Nanobody mutations against a CENP-V/GFA domain-containing protein

An aspartate sits just after two leucines in a loop of the target, a CENP-V/GFA domain-containing protein, placing a negative charge beside a hydrophobic patch. The binder is a nanobody modelled against this site. All structures and binding outcomes here are computed, not measured.

Target sequence: MMPEFPMSGGCQCGAVRYSAGGLLDNPHVCHCRMCQKATGNFFAALVGVPRAVLTWTRGTPAVFESSAGIERGFCRDCGTPLFYHRRSGGHVSITIGSFDDPGAIPLVSESSRDLAAPQLGQLGHLPFDASMEEEDPEAAARIAASSRQHPDHDTQGWHAPD

Starting nanobody: QVQLAESGGGLVQAGGSLRLSCAASGRTDSLGVMGWFRQAPGKERDFVAGINLVNDRTYYADSVKGRFTITRDNYKNTLYLQMDSLKPEDTAVYYCKGYYKRGGLISLDSVWGQGTLVTVSS

The predicted pose of the binder on its target:
């Protein structure tokens, strides 16, 4: 089933939000070292949004020029990585995890597979640790009650607790 | 397959206005998004204004909001960019771009026009 547009998203703290009026047909994982560094992860999961239908609906990302003509956007306040963008290009590659409903965006390809973290082969084969809810339910409740994470939908006038 | 042809560029004094046209021909019903981009001397191509052709929502770069207006004429298959309150920093070659539909998504494949030069003098 195709997603309904526009699709919203943003950073963890809610200081930067966007609206995507369409997606390219390229949701993918990039394994390259720059993507690993930029996201602090084994890879970046990205989907293109044509610049012509991308709106920053709250704030604007901070930008790091990671190489000539290549911009990587993130939230200055909470650090969430938001985009990769070739300055001359017609689309912005948005981090799939920053969408409000990332599960609506299935992956279709990978790039730089030869650079993939070898630990990816361990996923699905590792023992499960007990959840915080199981180990320390009072701590889990305190974390949930004090969360400063923006909800997974657009808001007006939202303020983090405390 | 779609071809795009820009026109309407020229020399104008600061504070003036121009209207750019982008005539689309061929299988124009295959487009899902269109937009205007510009490339100033010594700089990379940058976004100016866009429109989603399915729902007619429009989008603008912050540097042109309130001064530029994107519109289209479905009968003529033409996209327009009305540029008011022009500044010397608006000097650039302006390009029209079309993005093809693919199902409910937008194809990475796209088409550019040849460009039209806008020069804003003080």

Residues are numbered sequentially along each chain, not by an antibody scheme. At the start, binder I106 in CDR3 forms backbone hydrogen bonds with target L23 and D25, while binder R102 and D46 form salt bridges with target D25 and R51, respectively. All mutations are in the binder. Each variant is built on and compared with the reference, the best design so far.

1. Is predicted binding stronger or weaker with V33L and S107F? Prediction: Weaker. In CDR1, L33 reaches target P50 and A52 as well as V53, and in CDR3, F107 rests against target D25, which serine only grazed. But the binder shifts, losing the salt bridge to target R51 and hydrogen bonds to G21 and S88. The added bulk may displace it, though neither mutation is tested alone.

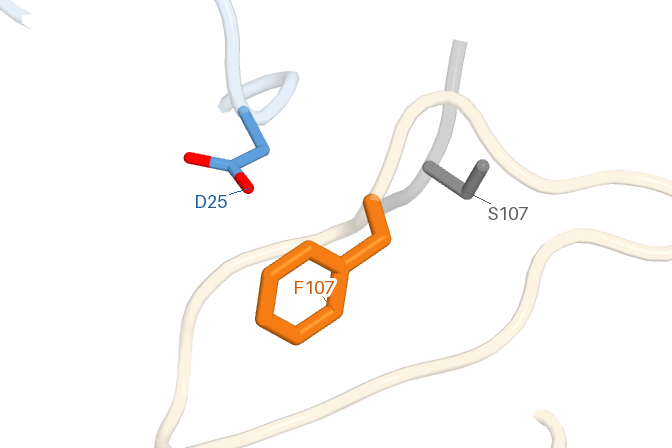
S107F near target D25, with the old side chain in gray, the new one in orange and target residues in blue. Here and below, any dashes link polar atoms that lie close in one sampled model; a bond that most other predictions lack is treated as absent in the text.

2. What do N55L and L108S do to the predicted interaction? Prediction: They tighten it. In CDR2, N55 had no consistent contact, whereas leucine meets target F5. In CDR3, L108 only brushed the target, whereas serine hydrogen-bonds to target D25 through both backbone and side chain. Each new residue suits its partner, so either may help. This variant becomes the reference.

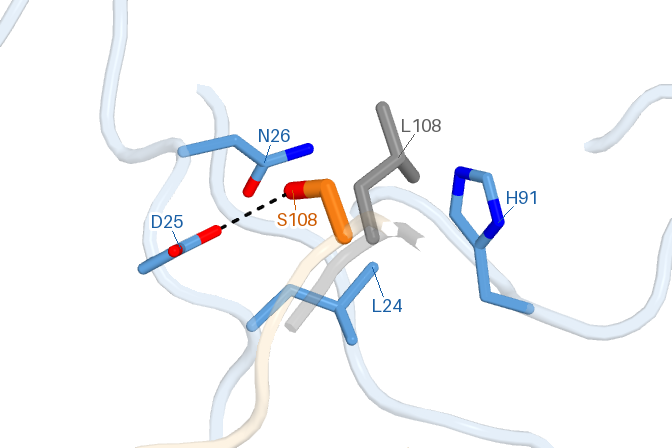
L108S with target L24, D25, N26 and H91.

3. What does I106L do to the modelled strength of the complex? Prediction: Strengthens it. Leucine keeps the backbone hydrogen bonds to target L23 and D25 and still lies against G22, L24 and P50. No new contact explains the gain, but branching farther from the backbone may fit this patch better. I106L is carried forward.

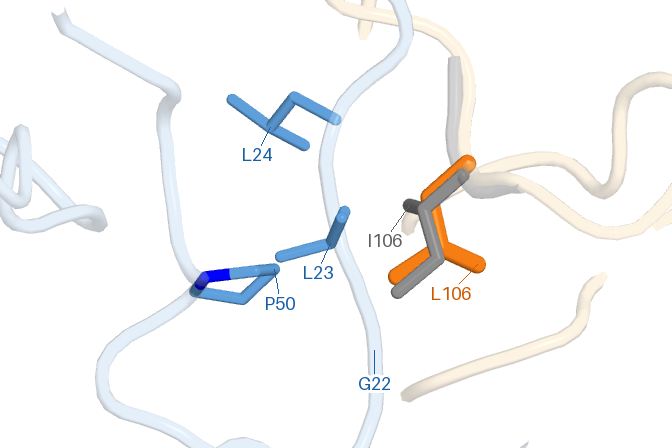
I106L with target G22, L23, L24 and P50.

4. Does L106V strengthen or weaken the predicted complex? Prediction: Weakens it greatly. The backbone hydrogen bonds survive, but valine loses target G22 and P50 and packs only against L24. It is probably too short to span the patch, and leucine stays.

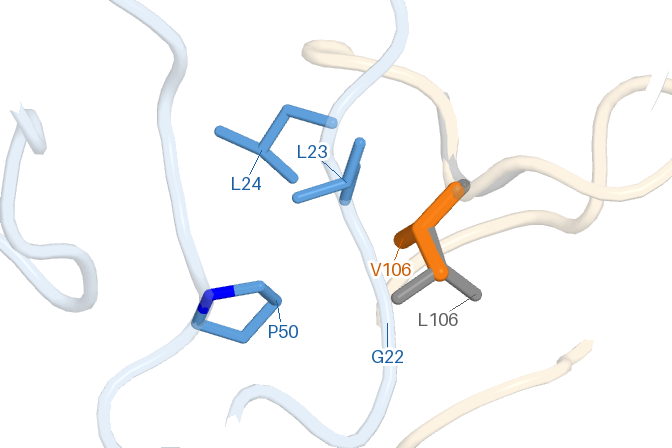
L106V with target G22, L23, L24 and P50.

5. Which word fits predicted binding with G50A and G103A: stronger or weaker? Prediction: Weaker, by a wide margin. In the reference, G50 in CDR2 grazes target A52 and G103 in CDR3 grazes target M2. The variant has no reliable pose. A methyl group may crowd the interface or restrict a backbone shape that glycine allows, but which site matters is unknown.

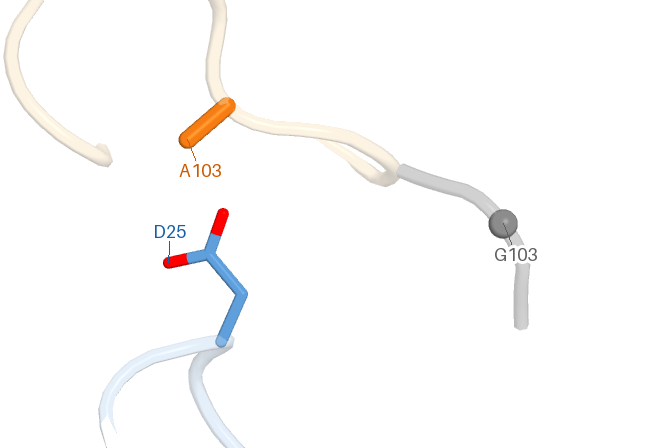
G103A near target D25, overlaid on the reference pose.

6. How do L53F, L105Y and S107E affect the modelled interaction? Prediction: They tighten it. In CDR3, Y105 retains target P3 and D25 and trades F5 for L23 and L24, a plausible setting for an aromatic ring. F53 in CDR2 has no lasting contact, and E107 remains marginal. Elsewhere, binder E44 and the backbone of R45 hydrogen-bond to target S88. The credit cannot be divided, and all three mutations join the reference.

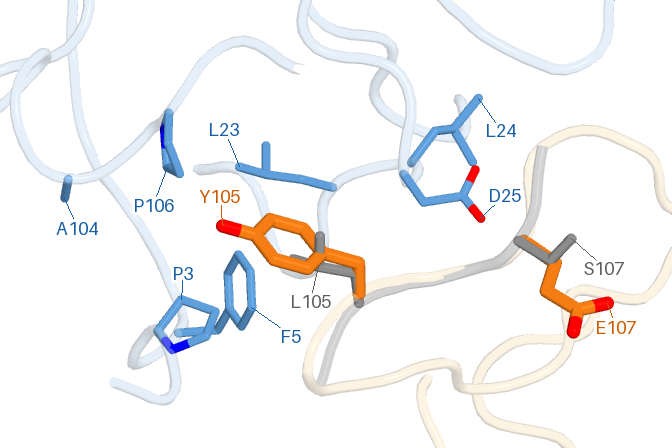
L105Y and S107E with nearby target residues, including P3, F5, L23, L24 and D25.

7. What happens to the predicted strength of the complex with Y100F and S110G? Prediction: It increases. Neither CDR3 position touches the target consistently, before or after, although binder L55 gains contact with target P6. The contacts leave the result largely unexplained; an indirect effect on loop shape is possible. Both mutations are kept.

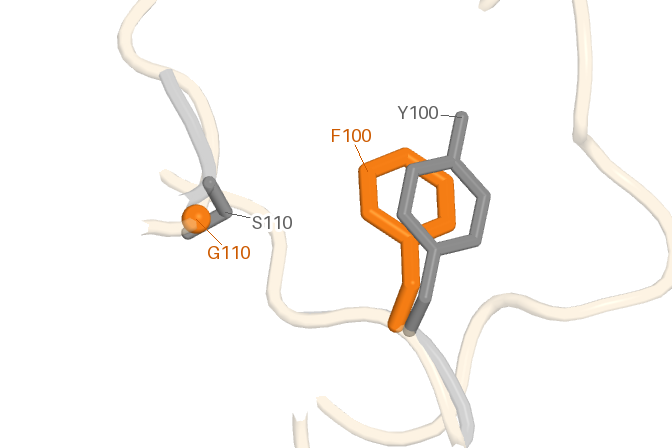
Y100F and S110G, with no target residue close enough to draw.

8. Does L106F strengthen or weaken the modelled complex? Prediction: Weakens it. Phenylalanine keeps the backbone hydrogen bonds and contacts with target G22, L24 and P50, but no longer packs against L23 as leucine does in this reference. Binder E44 and R45 lose their hydrogen bonds to target S88, and binder L55 leaves target P6. The larger ring may seat the nanobody less well.

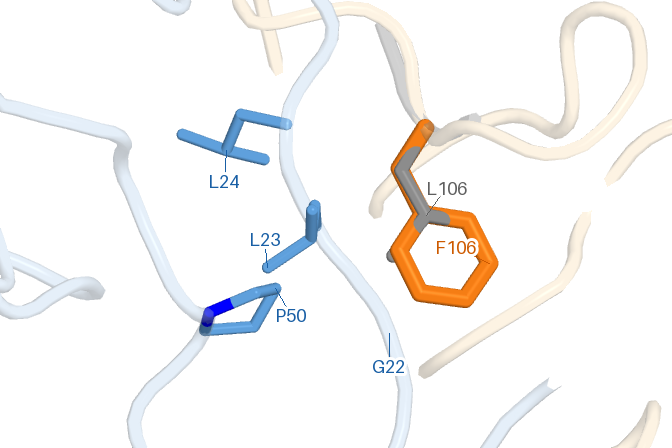
L106F with target G22, L23, L24 and P50.

9. Is binding expected to be stronger or weaker with L55W and S108T? Prediction: Weaker. Binder L55 covers target F5, P6 and G21, whereas tryptophan meets only F5. T108 reproduces serine's contacts, including the hydrogen bonds to target D25. At target S88, one backbone hydrogen bond replaces the earlier pair. Poor tryptophan fit is plausible, but threonine cannot be cleared.

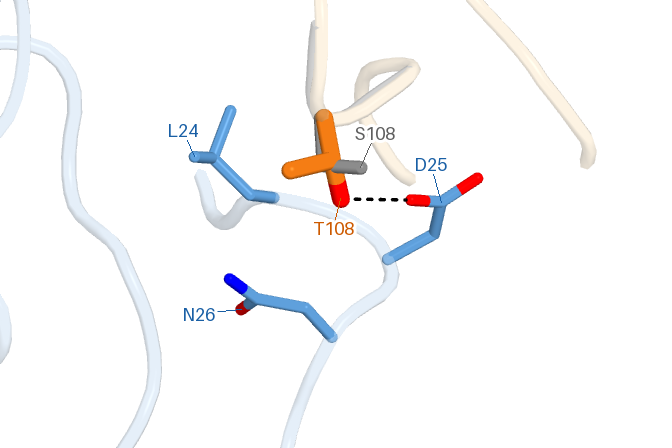
S108T with target L24, D25 and N26.

10. What do V33W and N52Y do to the predicted interaction? Prediction: They loosen it severely. Binder V33 and N52 both lie against target V53, and N52, in CDR2, also hydrogen-bonds to the backbone of target G21. With the two aromatic residues, no dependable pose emerges. Crowding or loss of the asparagine's bond could be responsible.

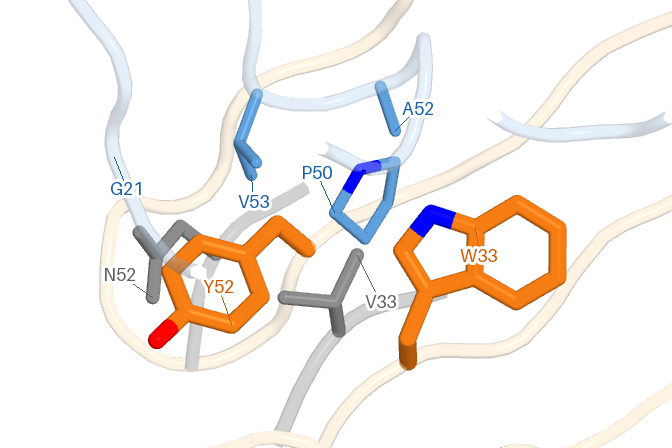
N52Y and V33W with target G21, P50, A52 and V53.

11. What do G104L and L106I do to the modelled strength of the complex? Prediction: They weaken it greatly. G104 in CDR3 skims target M2, P3 and F5, while leucine engages only M2. I106 gives up packing against target L23, and the hydrogen bonds to target S88 disappear. Isoleucine already trailed leucine in variant 3, so the cost of replacing the glycine is uncertain.

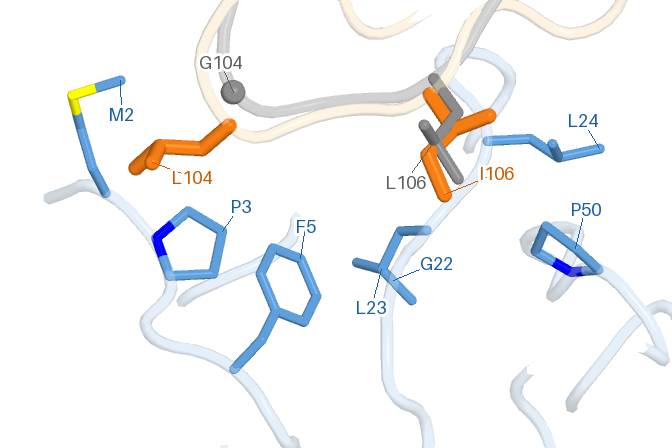
G104L and L106I with target M2, P3, F5, G22, L23, L24 and P50.

12. Do V33W and L106F strengthen or weaken the predicted complex? Prediction: They weaken it greatly. Valine's contact with target V53 and leucine's hold on the hydrophobic patch give way to an uncertain pose. L106F alone was milder and retained a pose, which suggests that tryptophan is too bulky at binder position 33.

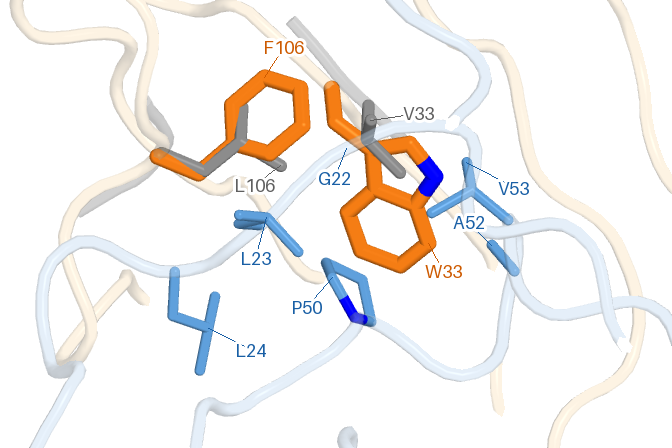
L106F and V33W with target G22, L23, L24, P50, A52 and V53.

13. Stronger or weaker: what is expected of binding with G35P and G50F? Prediction: Much weaker. Both binder glycines lightly touch target A52, and the variant cannot be placed with confidence. Proline may distort the strand at the end of CDR1, or phenylalanine may obstruct the target's approach. Neither is isolated.

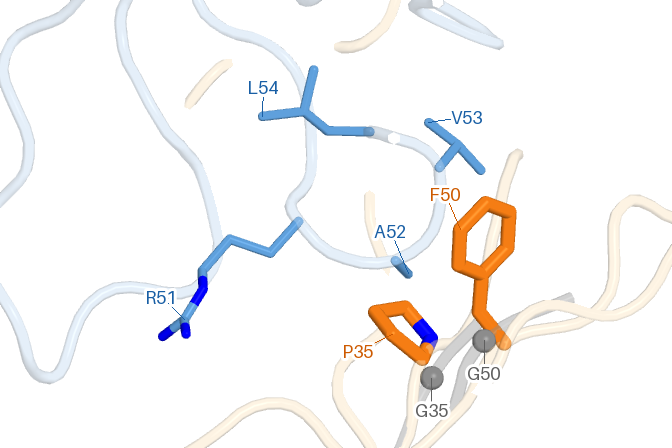
G50F and G35P with target R51, A52, V53 and L54, overlaid on the reference pose.

14. What does L106D do to the predicted interaction? Prediction: It loosens it drastically. No credible pose remains. Aspartate would put a charge where leucine meets target L23, L24 and P50, and burying that charge is probably costly.

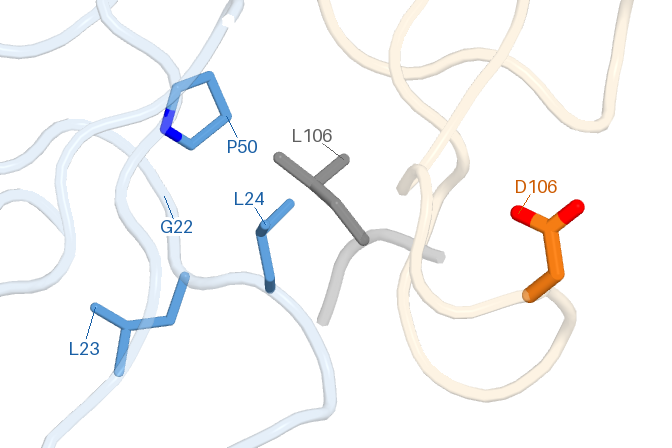
L106D with target G22, L23, L24 and P50, overlaid on the reference pose.

15. How does L106G change the modelled strength of the complex? Prediction: It weakens it greatly. Position 106 loses all stable contact, including its backbone hydrogen bonds, and the binder shifts. New contacts, such as a hydrogen bond from binder D109 to target H91, do not compensate. Leucine's side chain apparently helps hold the two backbones together.

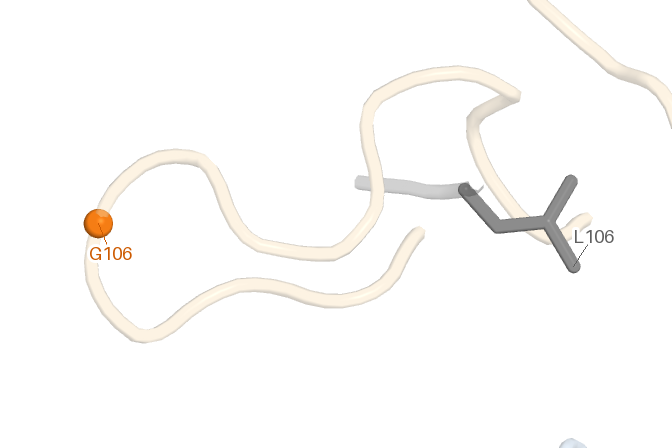
L106G, with the reference binder overlaid on the variant's pose and no target residue close enough to draw.

16. Do N52S and L106I strengthen or weaken the predicted complex? Prediction: They weaken it greatly. Serine loses asparagine's hydrogen bond to target G21 and only grazes V53, probably for lack of reach. I106 again gives up packing against target L23, and contacts with target S88 and P6 are lost. Both mutations may contribute.

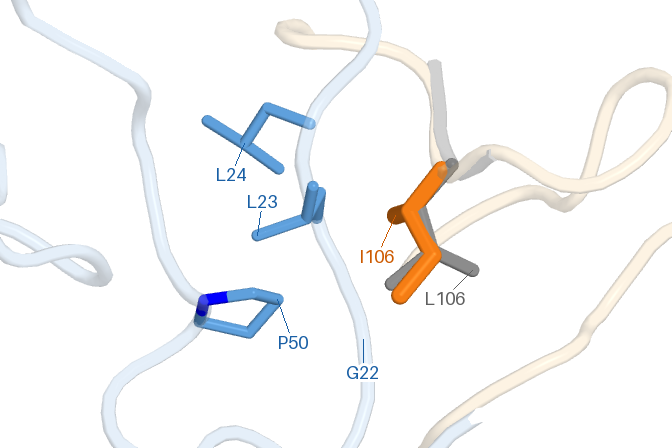
L106I with target G22, L23, L24 and P50.

17. Is predicted binding stronger or weaker with Y59F? Prediction: Weaker. This CDR2 ring still rests on target A52 and V53, but binder R45 loses its hydrogen bond to target S88 and binder L55 leaves target P6. The missing hydroxyl had no identified target partner, so the local contacts do not explain the decline.

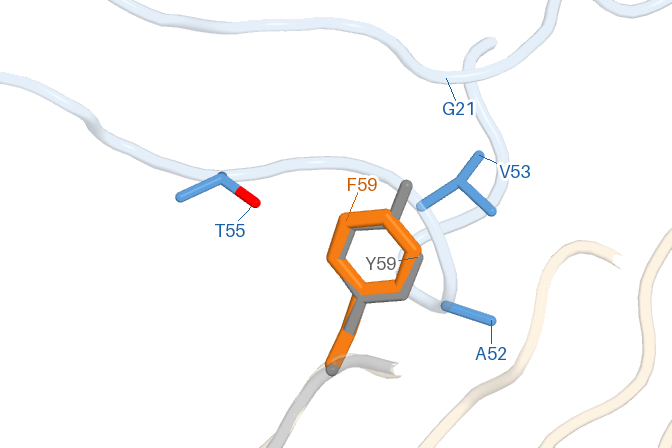
Y59F with target G21, A52, V53 and T55.

The best design overall is variant 7, carrying L53F, N55L, Y100F, L105Y, I106L, S107E, L108S and S110G. Its interface is confidently modelled, and it is predicted to bind far better than the starting nanobody.

Final nanobody: QVQLAESGGGLVQAGGSLRLSCAASGRTDSLGVMGWFRQAPGKERDFVAGINFVLDRTYYADSVKGRFTITRDNYKNTLYLQMDSLKPEDTAVYYCKGYFKRGGYLESDGVWGQGTLVTVSS

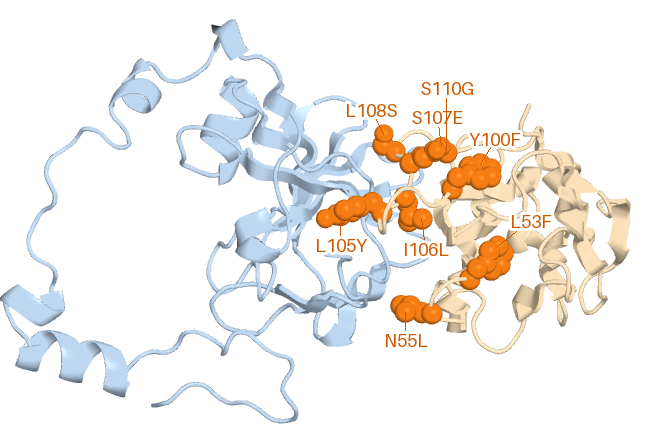
The final complex, with the target in pale blue, the binder in pale orange and side chains that differ from the start as orange spheres.

The predictions favor a CDR3 that pairs its backbone with target L23 and D25 and sets leucine at position 106 against target G22, L24 and P50. Isoleucine and phenylalanine do worse there, and valine, glycine and aspartate far worse. Around target D25, the favored design has a salt bridge from R102, a small hydrogen-bonding side chain at 108 and an aromatic one at 105. It also sets L55 against target F5 and P6, N52 against the backbone of target G21, and Y59 against target A52 and V53. The binder's framework completes the interface, with D46 paired to target R51 and E44 and R45 bonded to target S88.

The predictions argue against added bulk at binder position 33 and against removing the hydroxyl of Y59. They also favor keeping binder N52 and the glycines at 35, 50, 103 and 104, with less certainty because these are changed only alongside other mutations.